The target is a lipoprotein from Flavobacteriia.

Target sequence: MKKWASLLVVAVSLAACSAPKATISQKSATQYSAVVTKAANQYMEVVDVQLTDGAQWASGSFRLTDESGKRTILNPKGYAAFGIQIVTPALAFAPNQALISYRLEEEGAVKSMLLSLQGLPAPVEANARPTLAE

Starting minibinder: MKILFPYAIFASDEDDGDNIEVLEENLEEIDFDPDDEDDVQAVIERMKEVGKRNNMTVKSKFEKELGKLRVAFIDKDGDEVIHHNVRFRPPKIQ

Structure prediction before any mutation:
Amino acid sequence: MKKWASLLVVAVSLAACSAPKATISQKSATQYSAVVTKAANQYMEVVDVQLTDGAQWASGSFRLTDESGKRTILNPKGYAAFGIQIVTPALAFAPNQALISYRLEEEGAVKSMLLSLQGLPAPVEANARPTLAE
Amino acid sequence: MKILFPYAIFASDEDDGDNIEVLEENLEEIDFDPDDEDDVQAVIERMKEVGKRNNMTVKSKFEKELGKLRVAFIDKDGDEVIHHNVRFRPPKIQ
């Protein structure tokens, strides 16, 4: 009986370590980059990436890449790590979080990760600093 | 109802993957009734026009239960895919 209970604890711990994880950085006012890690052969479909300040929301246009960000991939299966490049128009609000919506099975339930943005290079007055000095 | 219709078509520099060039972008509000199939089709046709002028084909799926229209812009060779969602309901965070 004691040995049987110990096996249950081990099995639960292993199942909890299989969830995908991600980080996301803001590169500019309109550009974001995420890295996702998961089990290499785990099916994953990225459904949406949304920027938010807690009140307002906007979906970004995105593409999936290898971990380096240089090559587009079509399917995260086979990648223990992959990238997401996200681009928006200039938003009317300053996001501080992103929501990645995803599936772990074809046609499965939609899950989400709510992430804090890192590396926030958003200028206070974007209109006051044009790069063209003509 | 009014919904936001933002999108960006972009490409990365082949020599420097961190350089992203925005080819086209939009940020506007549109009137949209998700129960009106003509409104859904009009947004799909508008996305196809965006794709066409950027040399991309468009695939779409109306995911009404998720509160969105899913769009993929696919280049001629199928090597580049830009995903976008036109949302008419906020996501449920679970």
């Amino acid at each position: 009986m004691k040995k049987w209970a110990s096996l249950l604890v081990v099995a639960v711990s292993l199942a909890a370590c299989s969830a995908p994880k991600a980080t996301i950085s803001q590169k500019s006012a309109t550009q974001y980059s995420a890295v996702v890690t998961k089990a290499a052969n785990q099916y994953m479909e990225v459904v949406d990436v949304q920027l938010t300040d807690g009140a307002q929301w906007a979906s970004g246009s995105f593409r999936l890449t290898d971990e380096s960000g240089k090559r587009t991939i079509l399917n995260p299966k086979g990648y223990a790590a992959f990238g997401i490049q996200i681009v928006t128009p200039a938003l009317a609000f300053a996001p501080n979080q992103a929501l990645i919506s995803y599936r772990l099975e074809e046609e499965g339930a939609v899950k989400s990760m709510l992430l804090s943005l890192q590396g926030l290079p958003a200028p206070v007055e974007a209109n006051a600093r044009p790069t063209l000095a003509e | 109802m009014k919904i936001l219709f933002p999108y960006a078509i972009f490409a990365s520099d082949e020599d420097d993957g961190d350089n992203i060039e925005v080819l086209e972008e939009n940020l506007e509000e549109i009137d949209f009734d998700p129960d009106d199939e003509d409104d859904v089709q009009a947004v799909i046709e508008r996305m196809k026009e965006v794709g066409k002028r950027n040399n991309m084909t468009v695939k779409s799926k109306f995911e009404k239960e998720l509160g969105k229209l899913r769009v993929a812009f696919i280049d001629k060779d199928g090597d580049e895919v830009i995903h976008h969602n036109v949302r008419f309901r906020p996501p449920k965070i679970q």

Every structure and binding change described here is a computer prediction, not a laboratory observation.

## Arg87 to proline

The first mutant puts proline in place of Arg87, which reaches from the binder's fifth strand to form a salt bridge with target Asp48 and lean against Gln50. What is the predicted effect on binding?

Neutral. Proline gives up both contacts and touches target Ser59, while binder Glu63 gains a salt bridge to target Arg103 and binder Glu80 loses one to target Arg63. The gains and losses may roughly cancel. The starting design remains the baseline, the best design so far, on which each new edit is made.

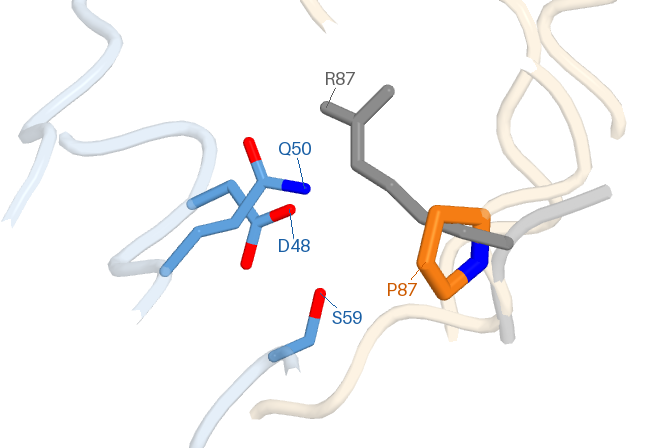
Proline (orange) in place of binder Arg87 (gray), with target Asp48, Gln50 and Ser59 in blue. Here and below, any dashes link polar atoms that lie close in one sampled model; the discussion ignores those that don't recur across predictions.

## Val81 to methionine

Earlier in the same strand, Val81 rests against target Leu74. Would you expect methionine in its place to loosen the binder's hold?

No, the predicted hold is about the same. Methionine meets the same leucine, so a longer greasy side chain seems to add little. Valine stays.

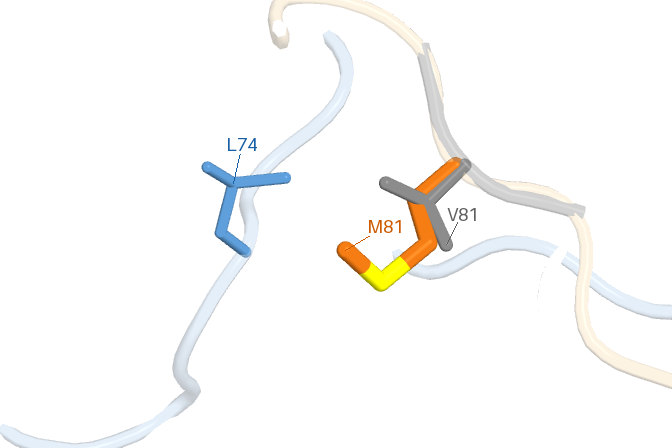
Methionine in place of binder Val81, beside target Leu74.

## Met47 to phenylalanine

Met47 sits in the binder's first helix and has no lasting contact with the target. Where does a mutant with phenylalanine there stand relative to the baseline?

Ahead of it, by prediction. Phenylalanine makes no lasting target contact either. Elsewhere, binder Asp79 and His84 pick up target Leu74 and Ser59, respectively, while binder Glu80 and Val81 lose contacts. The ring may alter the binder's internal packing, but the contacts offer no clear explanation. Phe47 joins the baseline.

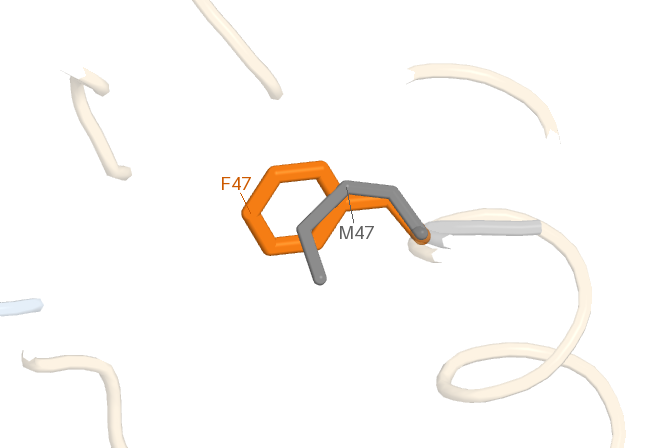
Phenylalanine in place of binder Met47, with no target residue near enough to draw.

## His84 to serine

Back on the fifth strand, His84 touches target Ser59 and hydrogen bonds to Ser61. Does serine in place of His84 leave binding unchanged?

No, predicted binding goes up. Serine keeps the bond to target Ser61 and drops the Ser59 contact. Among other shifts, binder Glu80 regains its salt bridge to target Arg63, and binder Leu27 reaches target Leu91. A small hydroxyl group may supply the hydrogen bond with less crowding than a ring does. Ser84 is carried forward.

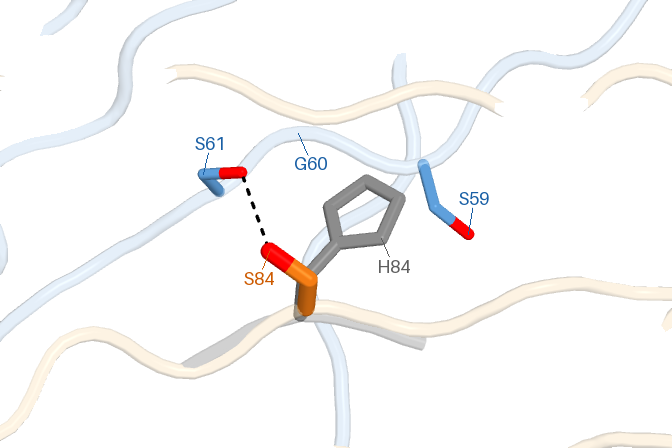
Serine in place of binder His84, with target Ser59, Gly60 and Ser61.

## Ala8 to tyrosine

Ala8, on the binder's first strand, hydrogen bonds through its backbone to target Ser61 and nestles against Val87. Would tyrosine in place of Ala8 make the binder better?

Probably not; the prediction is far worse. Tyrosine keeps the backbone bond and spreads across target Ser61, Val87, Thr88 and Pro89. However, binder Glu25 comes away from target Pro89, and binder Leu27 from target Leu91. The large ring may be making room for itself at the expense of the binder's second strand, and it is not kept.

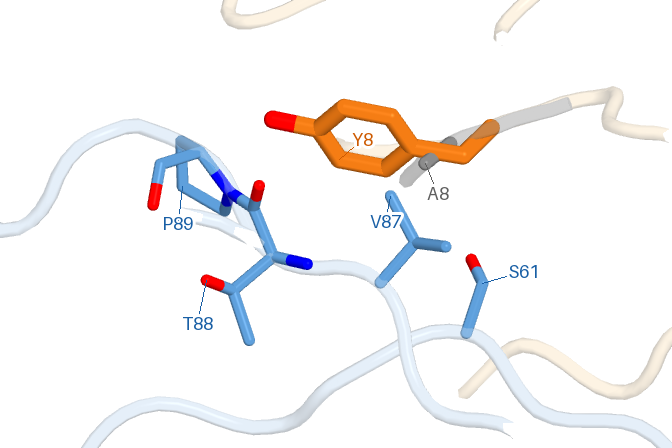
Tyrosine in place of binder Ala8, with target Ser61, Val87, Thr88 and Pro89.

## Ala8 to isoleucine

Isoleucine offers a branched, nonpolar side chain at the same spot, where alanine meets target Ser61 and Val87. What does isoleucine in place of Ala8 do to the strength of the complex?

It greatly weakens it in the model. Isoleucine retains alanine's contacts and adds target Thr88 and Pro89, but binder Glu25 and Leu27 lose the same partners as before. Matching a greasy patch with a greasy side chain apparently doesn't help when space is short. Alanine stays.

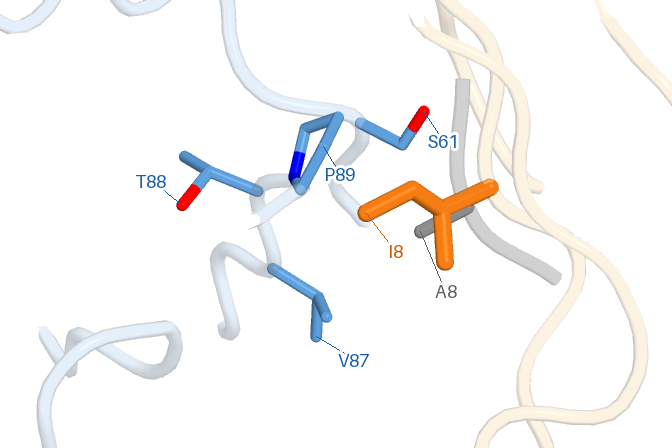
Isoleucine in place of binder Ala8, with target Ser61, Val87, Thr88 and Pro89.

## Ile82 to asparagine

Ile82, on the binder's fifth strand, only grazes target Ser61 and Phe62. In short, how does asparagine in its place affect predicted binding?

Very negatively. Asparagine brushes target Phe62, and contacts rearrange around target Arg63, which loses its bonds to binder Ser12 and Glu80 and gains one to the backbone of binder Ala11. Isoleucine is hydrophobic and well suited to strands, so it may support this part of the fold in a way that polar asparagine cannot. The edit is dropped.

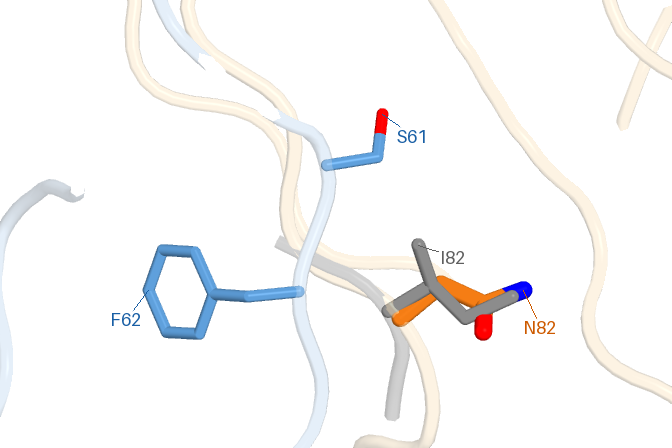
Asparagine in place of binder Ile82, with target Ser61 and Phe62.

## Ile82 to valine

Valine in place of Ile82 trims a single carbon from the residue that skims target Ser61 and Phe62. Would you expect that to loosen the binder's hold?

Yes, the predicted hold loosens sharply. Valine skims the same residues and no contacts change elsewhere, so the contacts don't explain the loss. Since valine also suits strands, the two mutants together suggest that isoleucine's exact size and shape matter, perhaps for packing within the binder. Ile82 stays.

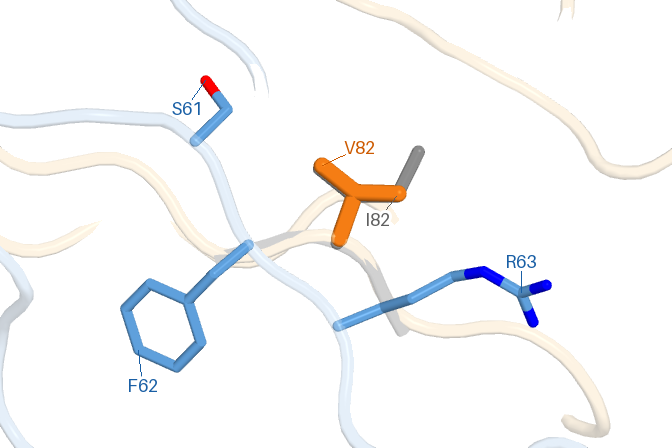
Valine in place of binder Ile82, with target Ser61, Phe62 and Arg63.

## Asn85 to tyrosine

Farther along the fifth strand, Asn85 lies against target Asp48, hydrogen bonding to it and to the backbone of Val47. Where does tyrosine in place of Asn85 leave the binder relative to the baseline?

Far behind in predicted binding. Tyrosine touches target Asp48, Gln50 and Ser59 and bonds to the backbone of Val49, but both original hydrogen bonds disappear. The compact amide probably fits this polar site in a way that a long aromatic side chain cannot reproduce. The baseline keeps asparagine.

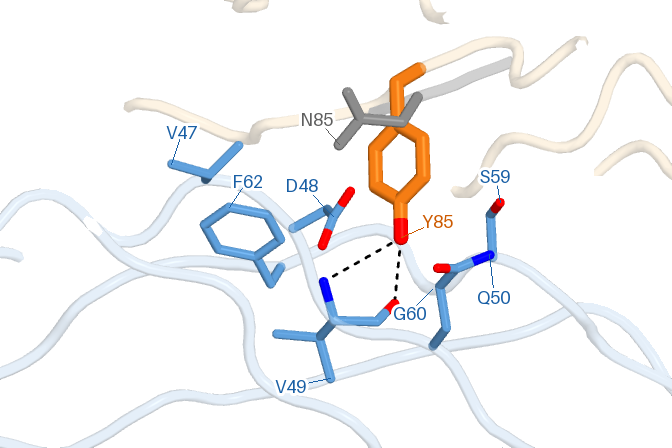
Tyrosine in place of binder Asn85, with target residues including Val47, Asp48, Val49, Gln50 and Ser59.

## Ala8 to glutamate

Glutamate in place of Ala8 brings a flexible, charged side chain to the first strand's contact with target Ser61 and Val87. Does it leave binding unchanged?

No, computed binding falls steeply. Like tyrosine and isoleucine, glutamate keeps the backbone bond and reaches target Thr88 and Pro89, while binder Glu25 loses its contact with that proline. A charge on this largely nonpolar patch may carry its own cost, but size is the likeliest common cause across three such different side chains. Alanine again stays.

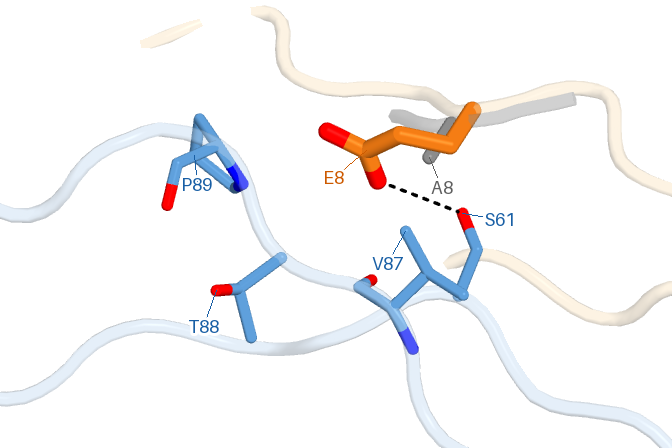
Glutamate in place of binder Ala8, with target Ser61, Val87, Thr88 and Pro89.

## Arg87 to tyrosine

In the current baseline, binder Arg87 has its salt bridge to target Asp48 and both touches and hydrogen bonds to Gln50. Would tyrosine in its place improve the binder?

Probably not; it looks worse in the model. Tyrosine trades those contacts for a hydrogen bond to the backbone of target Trp57. Like charges also draw together, with binder Lys61 near target Arg103 and binder Glu63 near target Glu45. Proline lost the Asp48 salt bridge without harm on an earlier baseline, so the cost here may come from accommodating the ring. Arginine remains.

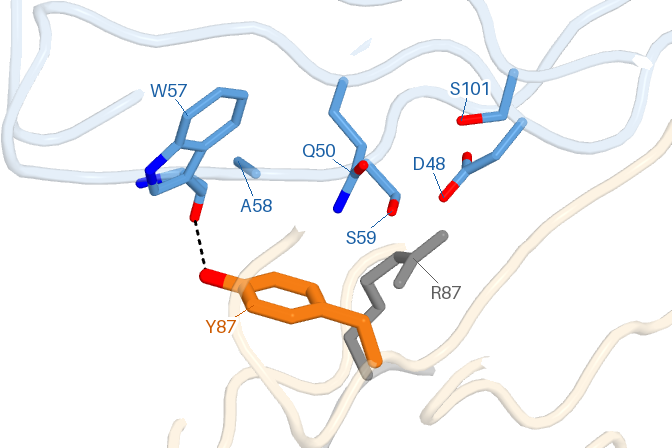
Tyrosine in place of binder Arg87, with target residues including Asp48, Gln50 and Trp57.

## Pro6 to serine

Pro6, on the binder's first strand, now makes only glancing contact with target Ser59. What does serine in place of Pro6 do to the strength of the complex?

It is predicted to strengthen it. Serine itself only brushes target Ser59 and Pro89, while binder Phe10 gains contact with target Gln85 and binder Leu27 lets go of target Leu91. Proline restricts the backbone and lacks the amide hydrogen used in strand pairing, so replacing it may let the strand settle more comfortably. Ser6 enters the baseline.

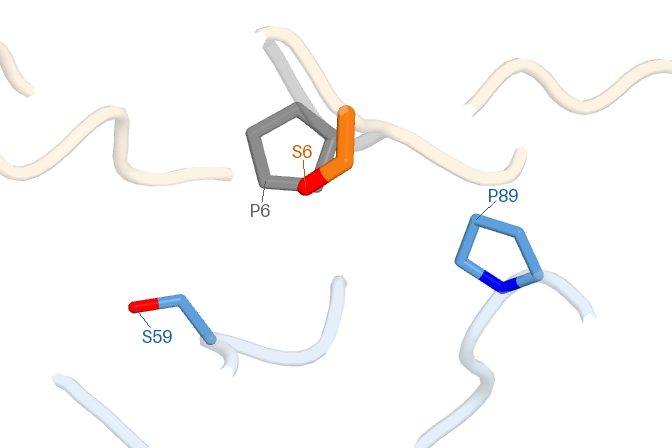
Serine in place of binder Pro6, with target Ser59 and Pro89.

## His83 to phenylalanine

His83, on the binder's fifth strand, lies against target Phe62, and a hydrogen bond joins their backbones. What is the predicted effect of phenylalanine in place of His83?

Neutral. Both interactions survive and no other contacts change. The backbone bond needs no particular side chain, and either ring seems to serve for packing. Histidine is retained.

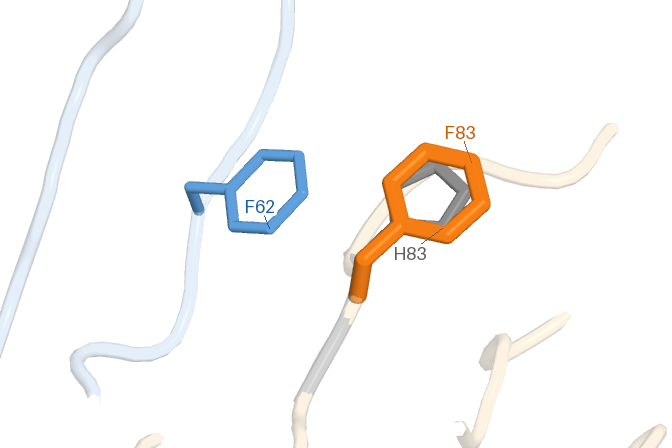
Phenylalanine in place of binder His83, beside target Phe62.

## Arg70 to tyrosine

From the binder's fourth strand, Arg70 forms a salt bridge with target Glu45, bonds to the backbone of Val46 and touches Val47. Would you expect tyrosine in its place to loosen the hold?

No, the modelled hold is essentially unchanged. Tyrosine finds no stable partner on the target, though the backbone of binder Ile20 gains a hydrogen bond to target Gln31. Arginine's contacts may be worth less than they appear, as often happens when water competes for charged groups. With no gain, the edit is set aside.

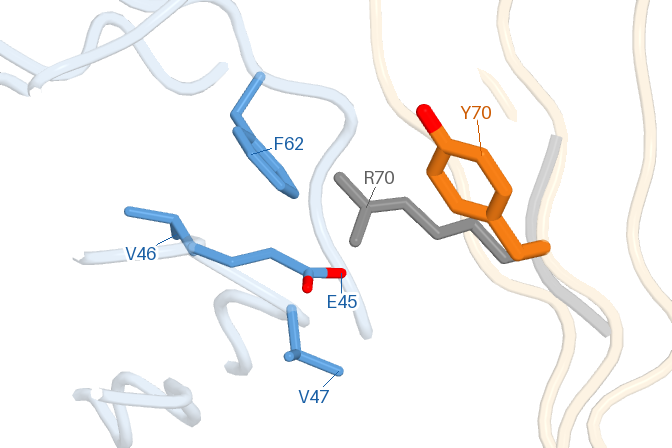
Tyrosine in place of binder Arg70, with target Glu45, Val46, Val47 and Phe62.

## Gly17 to glutamine

Gly17 sits in a binder loop, where its backbone hydrogen bonds to target Gln85. Where does the mutant with glutamine in place of Gly17 stand against the baseline?

About level in predicted binding. That bond is lost, but glutamine reaches a target loop, bonding to the backbones of Ser68 and Gly69 and resting against the latter. It looks like an even exchange of one attachment for another, and glycine stays.

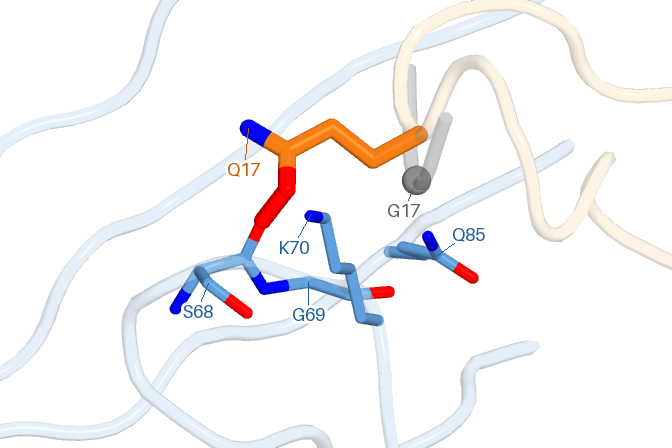
Glutamine in place of binder Gly17, with target Ser68, Gly69, Lys70 and Gln85.

## Arg70 to glutamine

Glutamine in place of Arg70 puts a shorter, uncharged side chain where the binder meets target Glu45, Val46 and Val47. Does it leave binding unchanged?

Yes, the prediction is much the same. Glutamine manages only a faint contact with target Glu45. Together with the tyrosine mutant, this suggests that the salt bridge contributes little overall. The baseline keeps arginine.

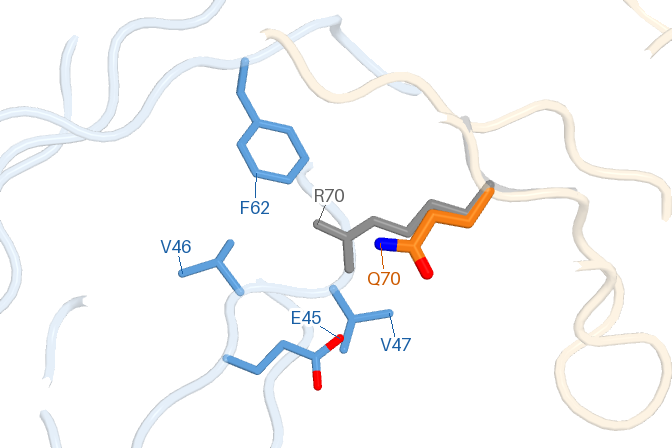
Glutamine in place of binder Arg70, with target Glu45, Val46, Val47 and Phe62.

## What the target wants

The best design carries phenylalanine in place of Met47, serine in place of His84 and serine in place of Pro6. It is predicted to bind far better than the starting design, with a confidently modelled interface.

Final sequence: MKILFSYAIFASDEDDGDNIEVLEENLEEIDFDPDDEDDVQAVIERFKEVGKRNNMTVKSKFEKELGKLRVAFIDKDGDEVIHSNVRFRPPKIQ

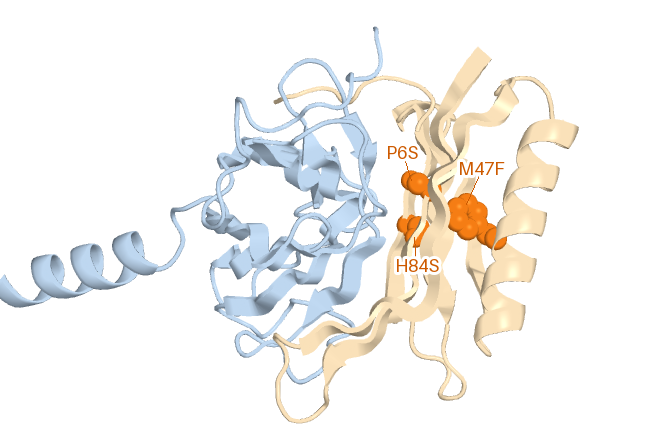
The final complex, with the target in pale blue, the binder in pale orange and the side chains that differ from the start as orange spheres.

The predictions favor a binder whose first and fifth strands fit closely around target Ser61 and Phe62. On the first strand, they prefer a small alanine at position 8, against target Val87, and serine over proline at position 6. On the fifth, they favor isoleucine at 82, either histidine or phenylalanine at 83, a small hydrogen-bonding serine at 84, and asparagine at 85 to engage target Val47 and Asp48. Away from the interface, phenylalanine is preferred to methionine at binder position 47.

Binder Phe10 also covers target Phe62 and Val87, and binder Pro91 and Ile93 cover target Trp57 and Leu99. These look like places for hydrophobic side chains, though no mutant tests them. Binder positions 17, 70 and 81 tolerate the replacements tried, while 87 accepts arginine or proline but fares worse with tyrosine.

The predictions argue against enlarging binder Ala8, shortening Ile82 or making it polar, and trading Asn85's hydrogen bonds for aromatic bulk. Against this target, they favor edits that appear to help the existing interface settle over those that simply touch more of its surface.